The target is a T9SS type A sorting domain-containing protein from Empedobacter.

Target sequence: MCTFLITLPDSDLGVSEISKVDFEVYPNPTTDIINIKTKGKLSSSTLYNLNGEVVLKSTDSKINVKNLFKGIYVLRTLIDGKESTKKIIKN

Starting minibinder: MSKLKYTLEEISKVIDEGPEEFERFIDAIIKLDGNGASSEEARAEAAKAAQAFREFIEERLEKKS

A model of the two together, with the target as the first chain:
Amino acid sequence: MCTFLITLPDSDLGVSEISKVDFEVYPNPTTDIINIKTKGKLSSSTLYNLNGEVVLKSTDSKINVKNLFKGIYVLRTLIDGKESTKKIIKN
Amino acid sequence: MSKLKYTLEEISKVIDEGPEEFERFIDAIIKLDGNGASSEEARAEAAKAAQAFREFIEERLEKKS
């Protein structure tokens, strides 16, 4: 639980404040790639900008964000049928 | 590329200070995605939530200036 504190630069609850499904995203901040680490089966991921627009959808645990503008995005994942979200900083 | 008025780190820190405001924004955009773009009510709700969240962020950041 506490083992992933080093990998999460933002302060989330609990063991890095992950409250719904146990998953990690890295690097964050990122420039090119988002990696999703989870014990469950990742069925989909969706990336939204702060205007609420979908900017990327993927079923891959590696998501290429090289072409996105710098900004803050929300990553929504469906893992084992459960939805979770994470803030992503794109440099 | 356009230049941001604030750094991403500043914006990220403000977002972390308002977890309830962030969750409200997230809930609205997930509802829009789940109901589809054809739902006028979902689009209006998501637009309101995005604007409220941006205003929350800008309000906190302006205290620095």

All structures and binding effects here are computed rather than measured.

If the binder undergoes p.Asp16Asn and p.Asp33Thr, its complex with the target is predicted to form less readily. In the starting design, which remains the template, Asp16 makes a salt bridge with target Lys87, while Asp33 pairs with target Lys57 and Arg76 and hydrogen-bonds to Tyr48. The variant cannot be placed reliably, but removing negative charge opposite these basic residues is a plausible cost.

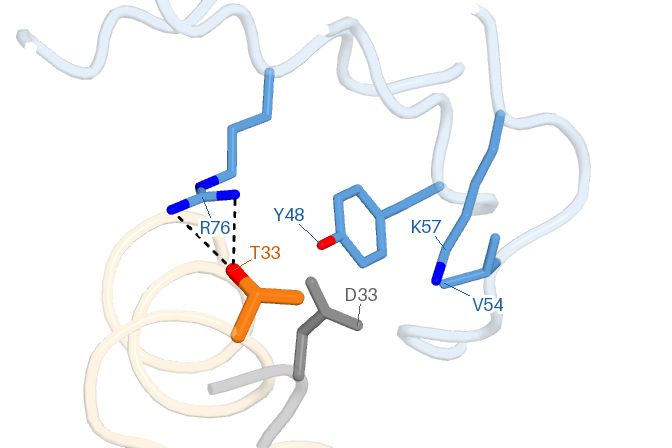
p.Asp33Thr near target Tyr48, Lys57 and Arg76, with the old side chain gray, the new one orange and target residues blue. In every panel, a dashed line is a polar contact in that particular model; a bond that most other predictions lack is treated as absent in the text.

When you put p.Ile11Leu and p.Ile29Leu into the binder, predicted affinity falls. Ile11 in helix 1 rests on target Ile72, and Ile29 in helix 2 on target Tyr48 and Gly52. No dependable pose emerges for the variant. Leucine is similarly hydrophobic, so shape may matter at one or both sites.

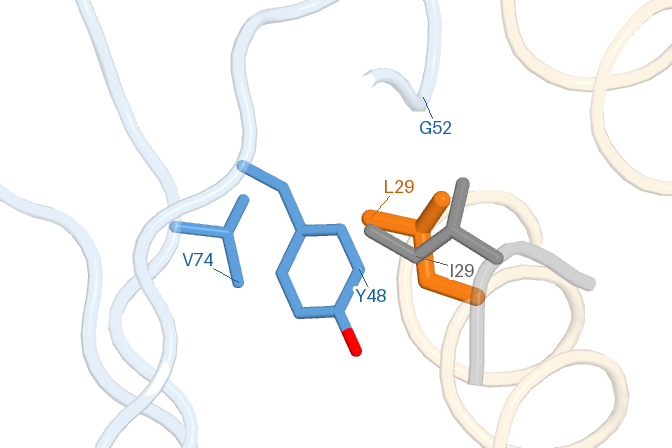
p.Ile29Leu beside target Tyr48, Gly52 and Val74.

For p.Phe22Trp with p.Ile29Ala, the predicted direction of binding is upward. The larger ring at position 22 in helix 2 keeps target Val74 and also reaches Lys87. Ala29 still meets target Tyr48 and Gly52, and binder Asp33 gains contact with target Val54. Either mutation could be responsible, and both enter the template.

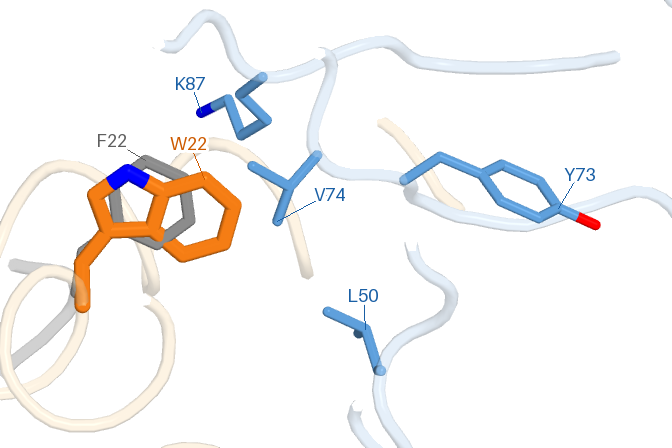
p.Phe22Trp among target Leu50, Val74 and Lys87.

Next come p.Ser12Met and p.Ile30Gln, and the result is modelled as a far looser binder than the template. Ser12 hydrogen-bonds to target Lys87 and lies against Ile89, while binder Ile30 leans on target Arg76. Methionine has no hydroxyl and glutamine makes a hydrophobic site polar, though without a trustworthy pose these explanations are tentative.

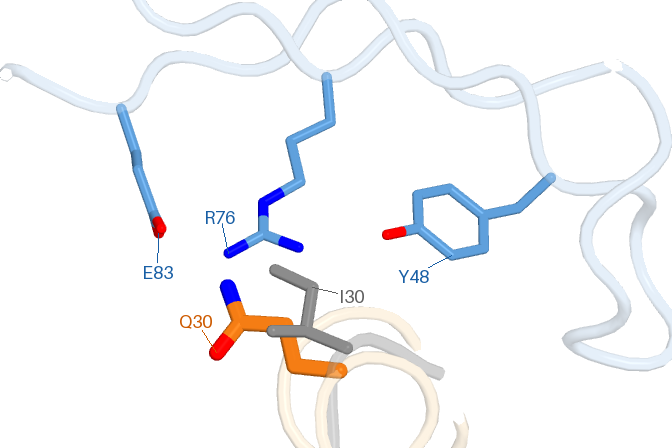
p.Ile30Gln laid onto the earlier design's pose, near target Tyr48, Arg76 and Glu83.

Combining p.Ile30Trp, p.Asp33Met and p.Ala50Ile likely leaves complex formation about the same in the model. Trp30 keeps target Arg76, and Ile50 in helix 3 keeps target Asn51. Met33 gives up the aspartate's salt bridges and hydrogen bond but still touches target Tyr48 and Val54. New contacts, such as binder Trp22 with target Leu50, may compensate. The template stays.

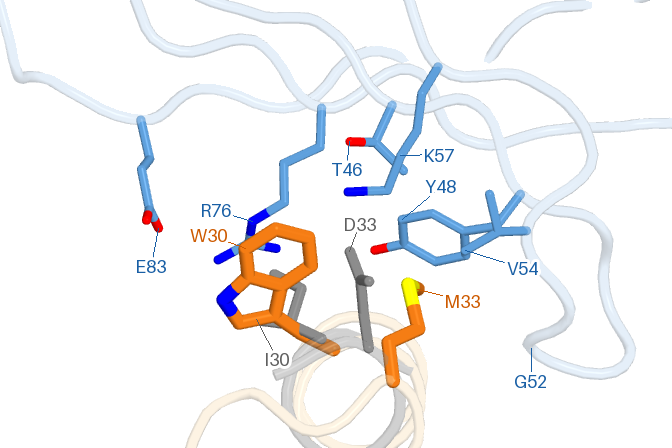
p.Asp33Met and p.Ile30Trp with target Tyr48, Val54, Lys57 and Arg76.

Swap in p.Ile26Val and p.Leu32Val and you get a stronger predicted binder, the new template. Little changes locally: Val26 still covers target Val74 and Thr85, and Val32 only grazes target Gly52. The smaller side chains may let the interface resettle, since binder Ile30 gains a backbone hydrogen bond to target Arg76 and binder Phe53 reaches target Leu50, although binder Asp33 loses its bond to target Tyr48.

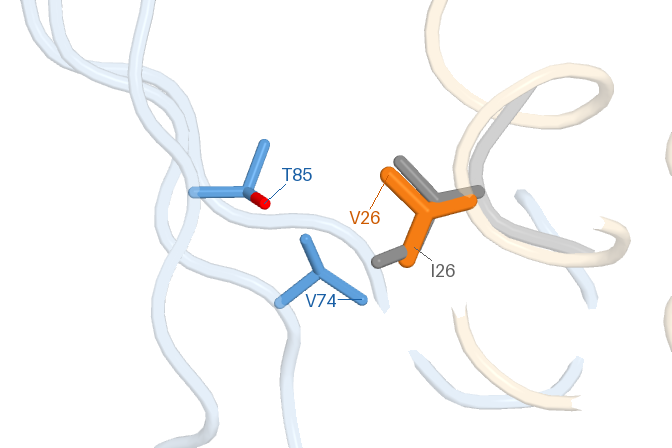
p.Ile26Val against target Val74 and Thr85.

If the template undergoes p.Leu8Pro and p.Arg54His, the complex is expected to form less readily. Pro8 in helix 1 keeps target Lys70 and Gly71 but loses Ile89. His54 in helix 3 retains the hydrogen bond to the backbone of target Leu50 but drops the one to Asn51, perhaps because it lacks arginine's reach.

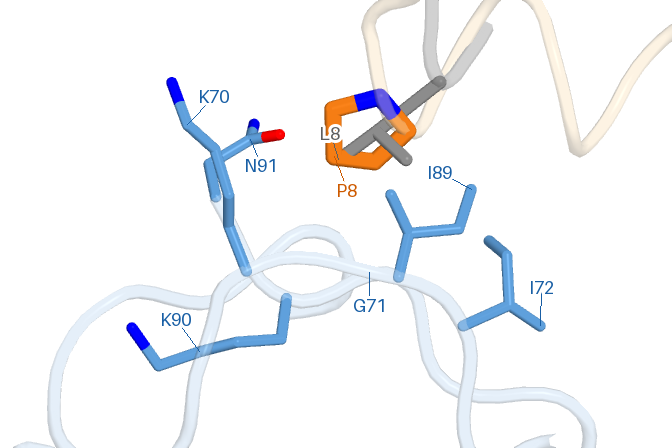
p.Leu8Pro near target Lys70, Gly71 and Ile89.

When you introduce p.Phe25Leu, p.Ala50Asn and p.Arg54Glu, computed affinity falls sharply. Phe25 in helix 2 spans target Leu50, Gly52 and Val74, whereas leucine reaches only Leu50. Binder Asn50 takes over the hydrogen bonds to target Leu50 and Asn51 as Glu54 disengages, which apparently cannot offset the lost ring, the charge reversal, or both.

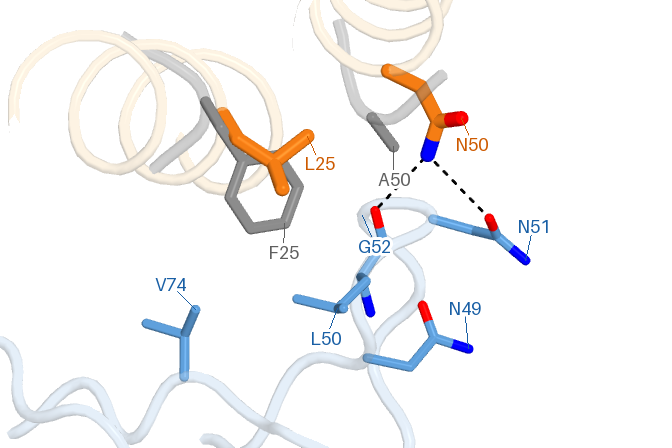
p.Phe25Leu and p.Ala50Asn with target Leu50, Asn51, Gly52 and Val74.

For p.Asp33Asn, p.Ala46Ser and p.Ala50Val, predicted binding heads downward. Neutral Asn33 loses the salt bridge to target Lys57, Ser46 loses an already faint contact, and Val50 stays on target Asn51. The pose also shifts, taking binder Phe25 and Val26 off target Val74, so both charge and packing may contribute.

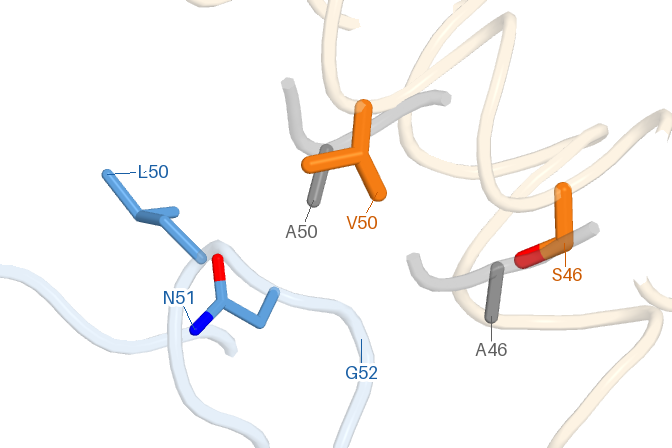
p.Ala50Val and p.Ala46Ser beside target Leu50, Asn51 and Gly52.

With p.Ser2Pro and p.Lys63Ala under evaluation, the result is a tighter predicted binder than the template. Neither position touches the target steadily before or after, so the contacts do not explain the gain. Both mutations are carried forward.

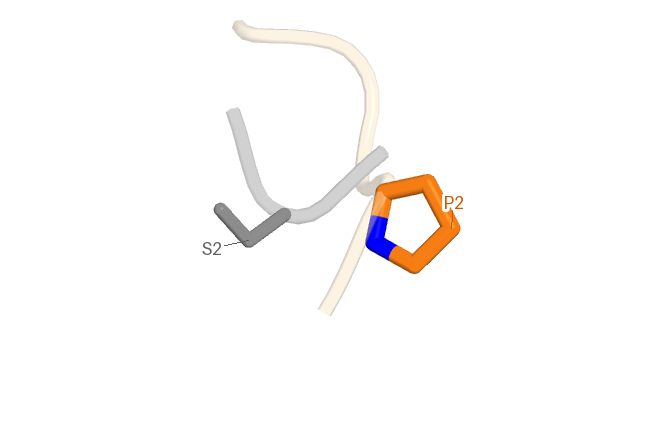
p.Ser2Pro, with no target residue close enough to draw.

On this template, p.Leu8Pro with p.Arg54His is predicted to strongly disfavor complex formation. Again Pro8 loses target Ile89 and His54 loses target Asn51. Binder Phe25 also leaves target Val74, and binder Ile30 loses its backbone hydrogen bonds to target Tyr48 and Arg76, suggesting that the disturbance spreads to helix 2.

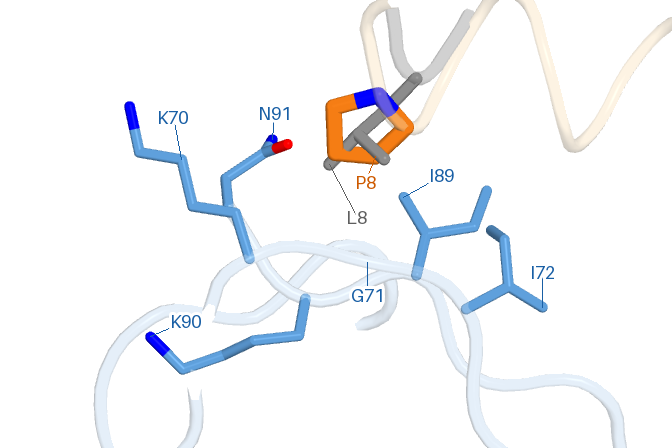
p.Leu8Pro with target Lys70, Gly71, Ile72 and Ile89.

Swap in p.Leu8Pro with p.Ala46Leu instead and the binder ends up weaker in the prediction. Leu46 settles against target Gly52, which alanine only brushed, but Pro8 again misses target Ile89. Binder Ile15 and Phe25 come off target Ile72 and Val74, respectively, and these hydrophobic losses may outweigh the gains.

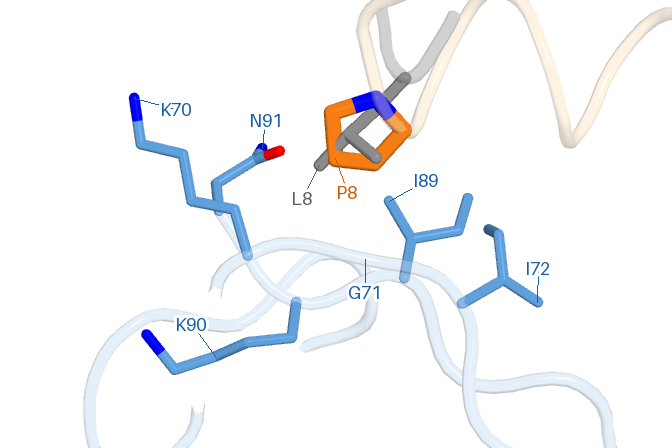
p.Leu8Pro beside target Gly71, Ile72 and Ile89.

If the binder undergoes p.Glu23Ala, p.Ile30Met and p.Arg54Tyr, the modelled complex forms far less readily. Position 23 makes no lasting contact either way. Met30 still lies on target Tyr48 and Arg76 but loses the backbone bond to Tyr48. Tyr54 replaces the hydrogen bonds to target Leu50 and Asn51 with simple packing against Leu50, consistent with that loop preferring arginine's hydrogen-bond donors.

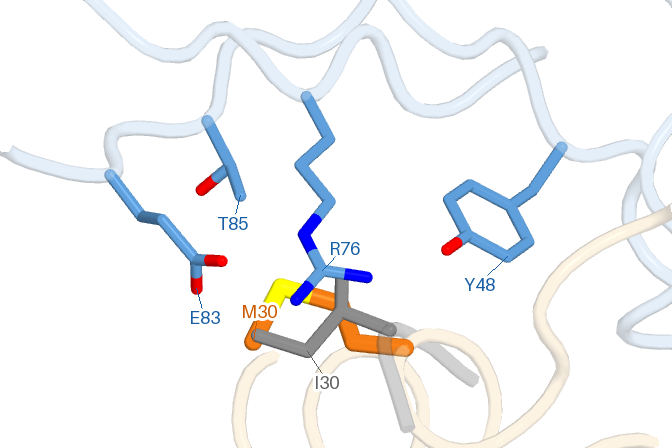
p.Ile30Met among target Tyr48, Arg76, Glu83 and Thr85.

When you put in p.Met1Ser, p.Leu8Pro and p.Phe53Leu, predicted affinity rises, and this becomes the template. Ser1 meets target Phe69, where methionine had no steady partner. Pro8 keeps target Lys70 and Gly71 and this time trades Ile89 for Lys90. Leu53 nearly withdraws from target Leu50, which binder Trp22 picks up. Since Pro8 also appears in losing variants, its effect may depend on its companions, or they may supply the gain.

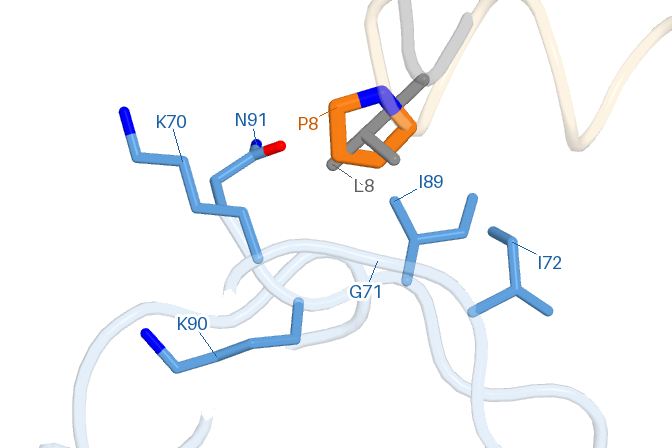
p.Leu8Pro near target Lys70, Gly71, Ile89 and Lys90.

For p.Lys3Asn with p.Glu9Val, computed binding shows no clear direction, so the template stays. Position 3 remains off the interface. Glu9 lies against target Ile89 and hydrogen-bonds to Asn91, while valine merely skims them and Pro29. That hydrogen bond therefore looks dispensable here.

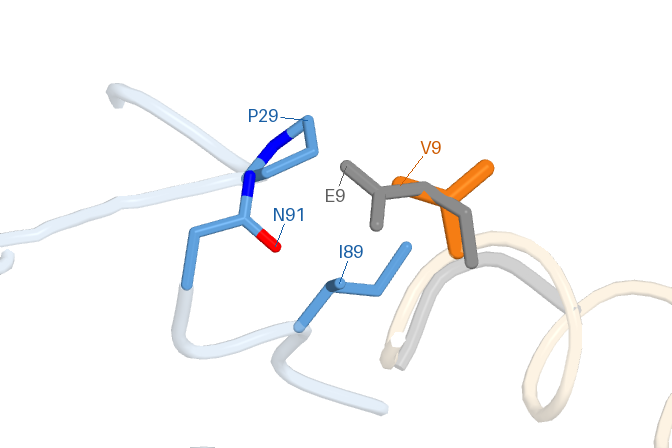
p.Glu9Val with target Pro29, Ile89 and Asn91.

The next pair is p.Trp22Arg and p.Phe25Tyr, and the result is a much looser predicted binder. Together the template's rings cover target Leu50, Gly52, Ile72, Val74 and Lys87. The variant has no reliable pose, but a positive charge and a hydroxyl probably suit this largely nonpolar patch poorly, especially with a lysine alongside.

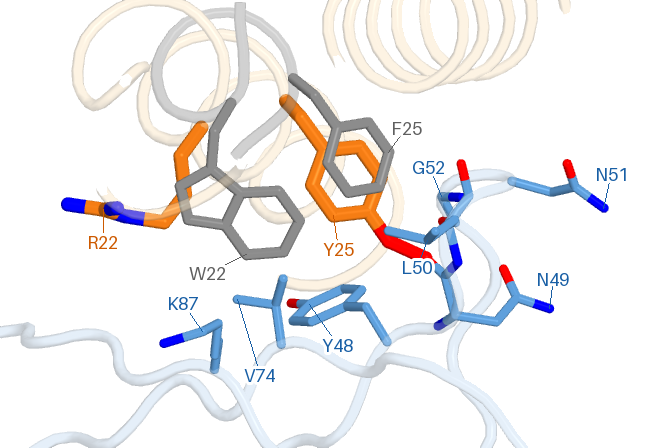
p.Phe25Tyr and p.Trp22Arg near target Leu50, Gly52, Val74 and Lys87.

Together, p.Leu4Ala, p.Glu9Asp and p.Leu53Arg are expected to disfavor complex formation heavily. Ala4 loses target Lys70, the shorter Asp9 loses target Asn91 and most of its hold on Ile89, and Arg53 remains marginal at target Leu50. Binder Phe25 also slips off target Val74. Because Glu9 was replaceable earlier, the new charge at position 53 is a suspect, though it is not tested alone.

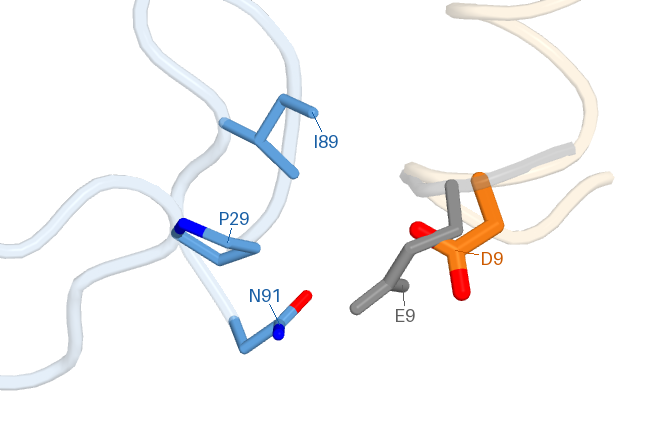
p.Glu9Asp beside target Pro29, Ile89 and Asn91.

Swap in p.Leu4Phe and p.Glu58Arg and the variant is predicted to bind much like the template, which is retained. Phe4 loses leucine's contact with target Lys70, and position 58 has no steady partner in either form. The Leu4 contact thus seems to matter little.

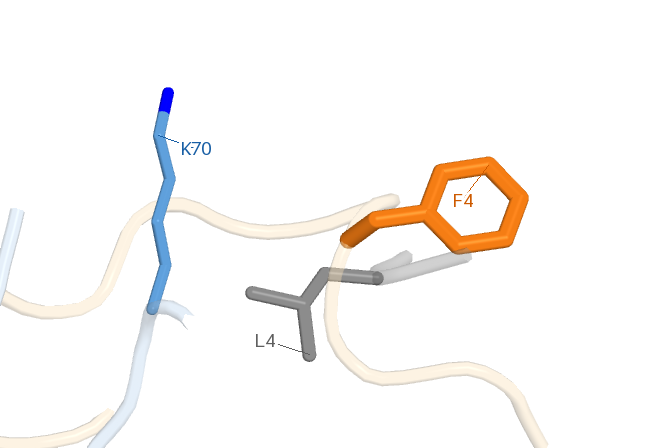
p.Leu4Phe near target Lys70.

If the binder undergoes p.Pro2Ser and p.Phe25Trp, the complex is predicted to form far less readily. In this template Pro2 rests on target Phe69, and serine loses that contact. Trp25 adds target Tyr48 and Asn49 to phenylalanine's partners, yet binder Ile30 and Asp33 lose backbone hydrogen bonds to target Arg76 and Lys57, respectively. The bulkier ring may displace its neighbors, or the lost proline may be the larger cost.

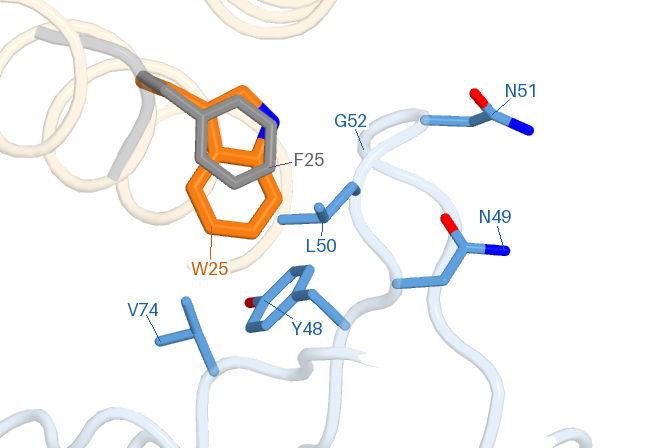
p.Phe25Trp among target Tyr48, Asn49, Leu50, Gly52 and Val74.

The best design overall carries p.Met1Ser, p.Ser2Pro, p.Leu8Pro, p.Phe22Trp, p.Ile26Val, p.Ile29Ala, p.Leu32Val, p.Phe53Leu and p.Lys63Ala. It is predicted to bind far better than the starting design, with a confidently modelled interface.

Final sequence: SPKLKYTPEEISKVIDEGPEEWERFVDAAIKVDGNGASSEEARAEAAKAAQALREFIEERLEAKS

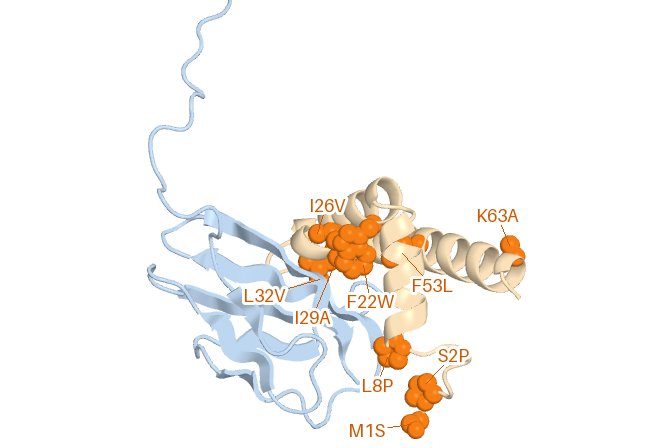
The final complex, with the target pale blue, the binder pale orange and side chains that differ from the start as orange spheres.

The predictions favor a hydrophobic helix 2 laid across target Tyr48, Leu50, Gly52, Ile72 and Val74. On the binder, that means aromatic Trp22 and Phe25, compact Val26 and Ala29, and a nonpolar residue at 30 against target Arg76. In helix 1 they favor Ile11 and Ile15 on target Ile72, with small, polar Ser12 and acidic Asp16 facing target Lys87. Around the edges, binder Arg54 hydrogen-bonds to target Leu50 and Asn51, binder Ser1 and Pro2 cover target Phe69, and binder Asp33 sits by target Lys57, although methionine is tolerated there in one combination. Binder Pro8 is favored only alongside Ser1 and Leu53.

The predictions argue against charged or more polar replacements at binder positions 22 and 25, resizing Phe25, replacing Arg54, and putting bulk at 12, a polar residue at 30, a neutral polar one at 33 or a charge at 53. Every variant combines mutations, so each single-position preference remains an inference.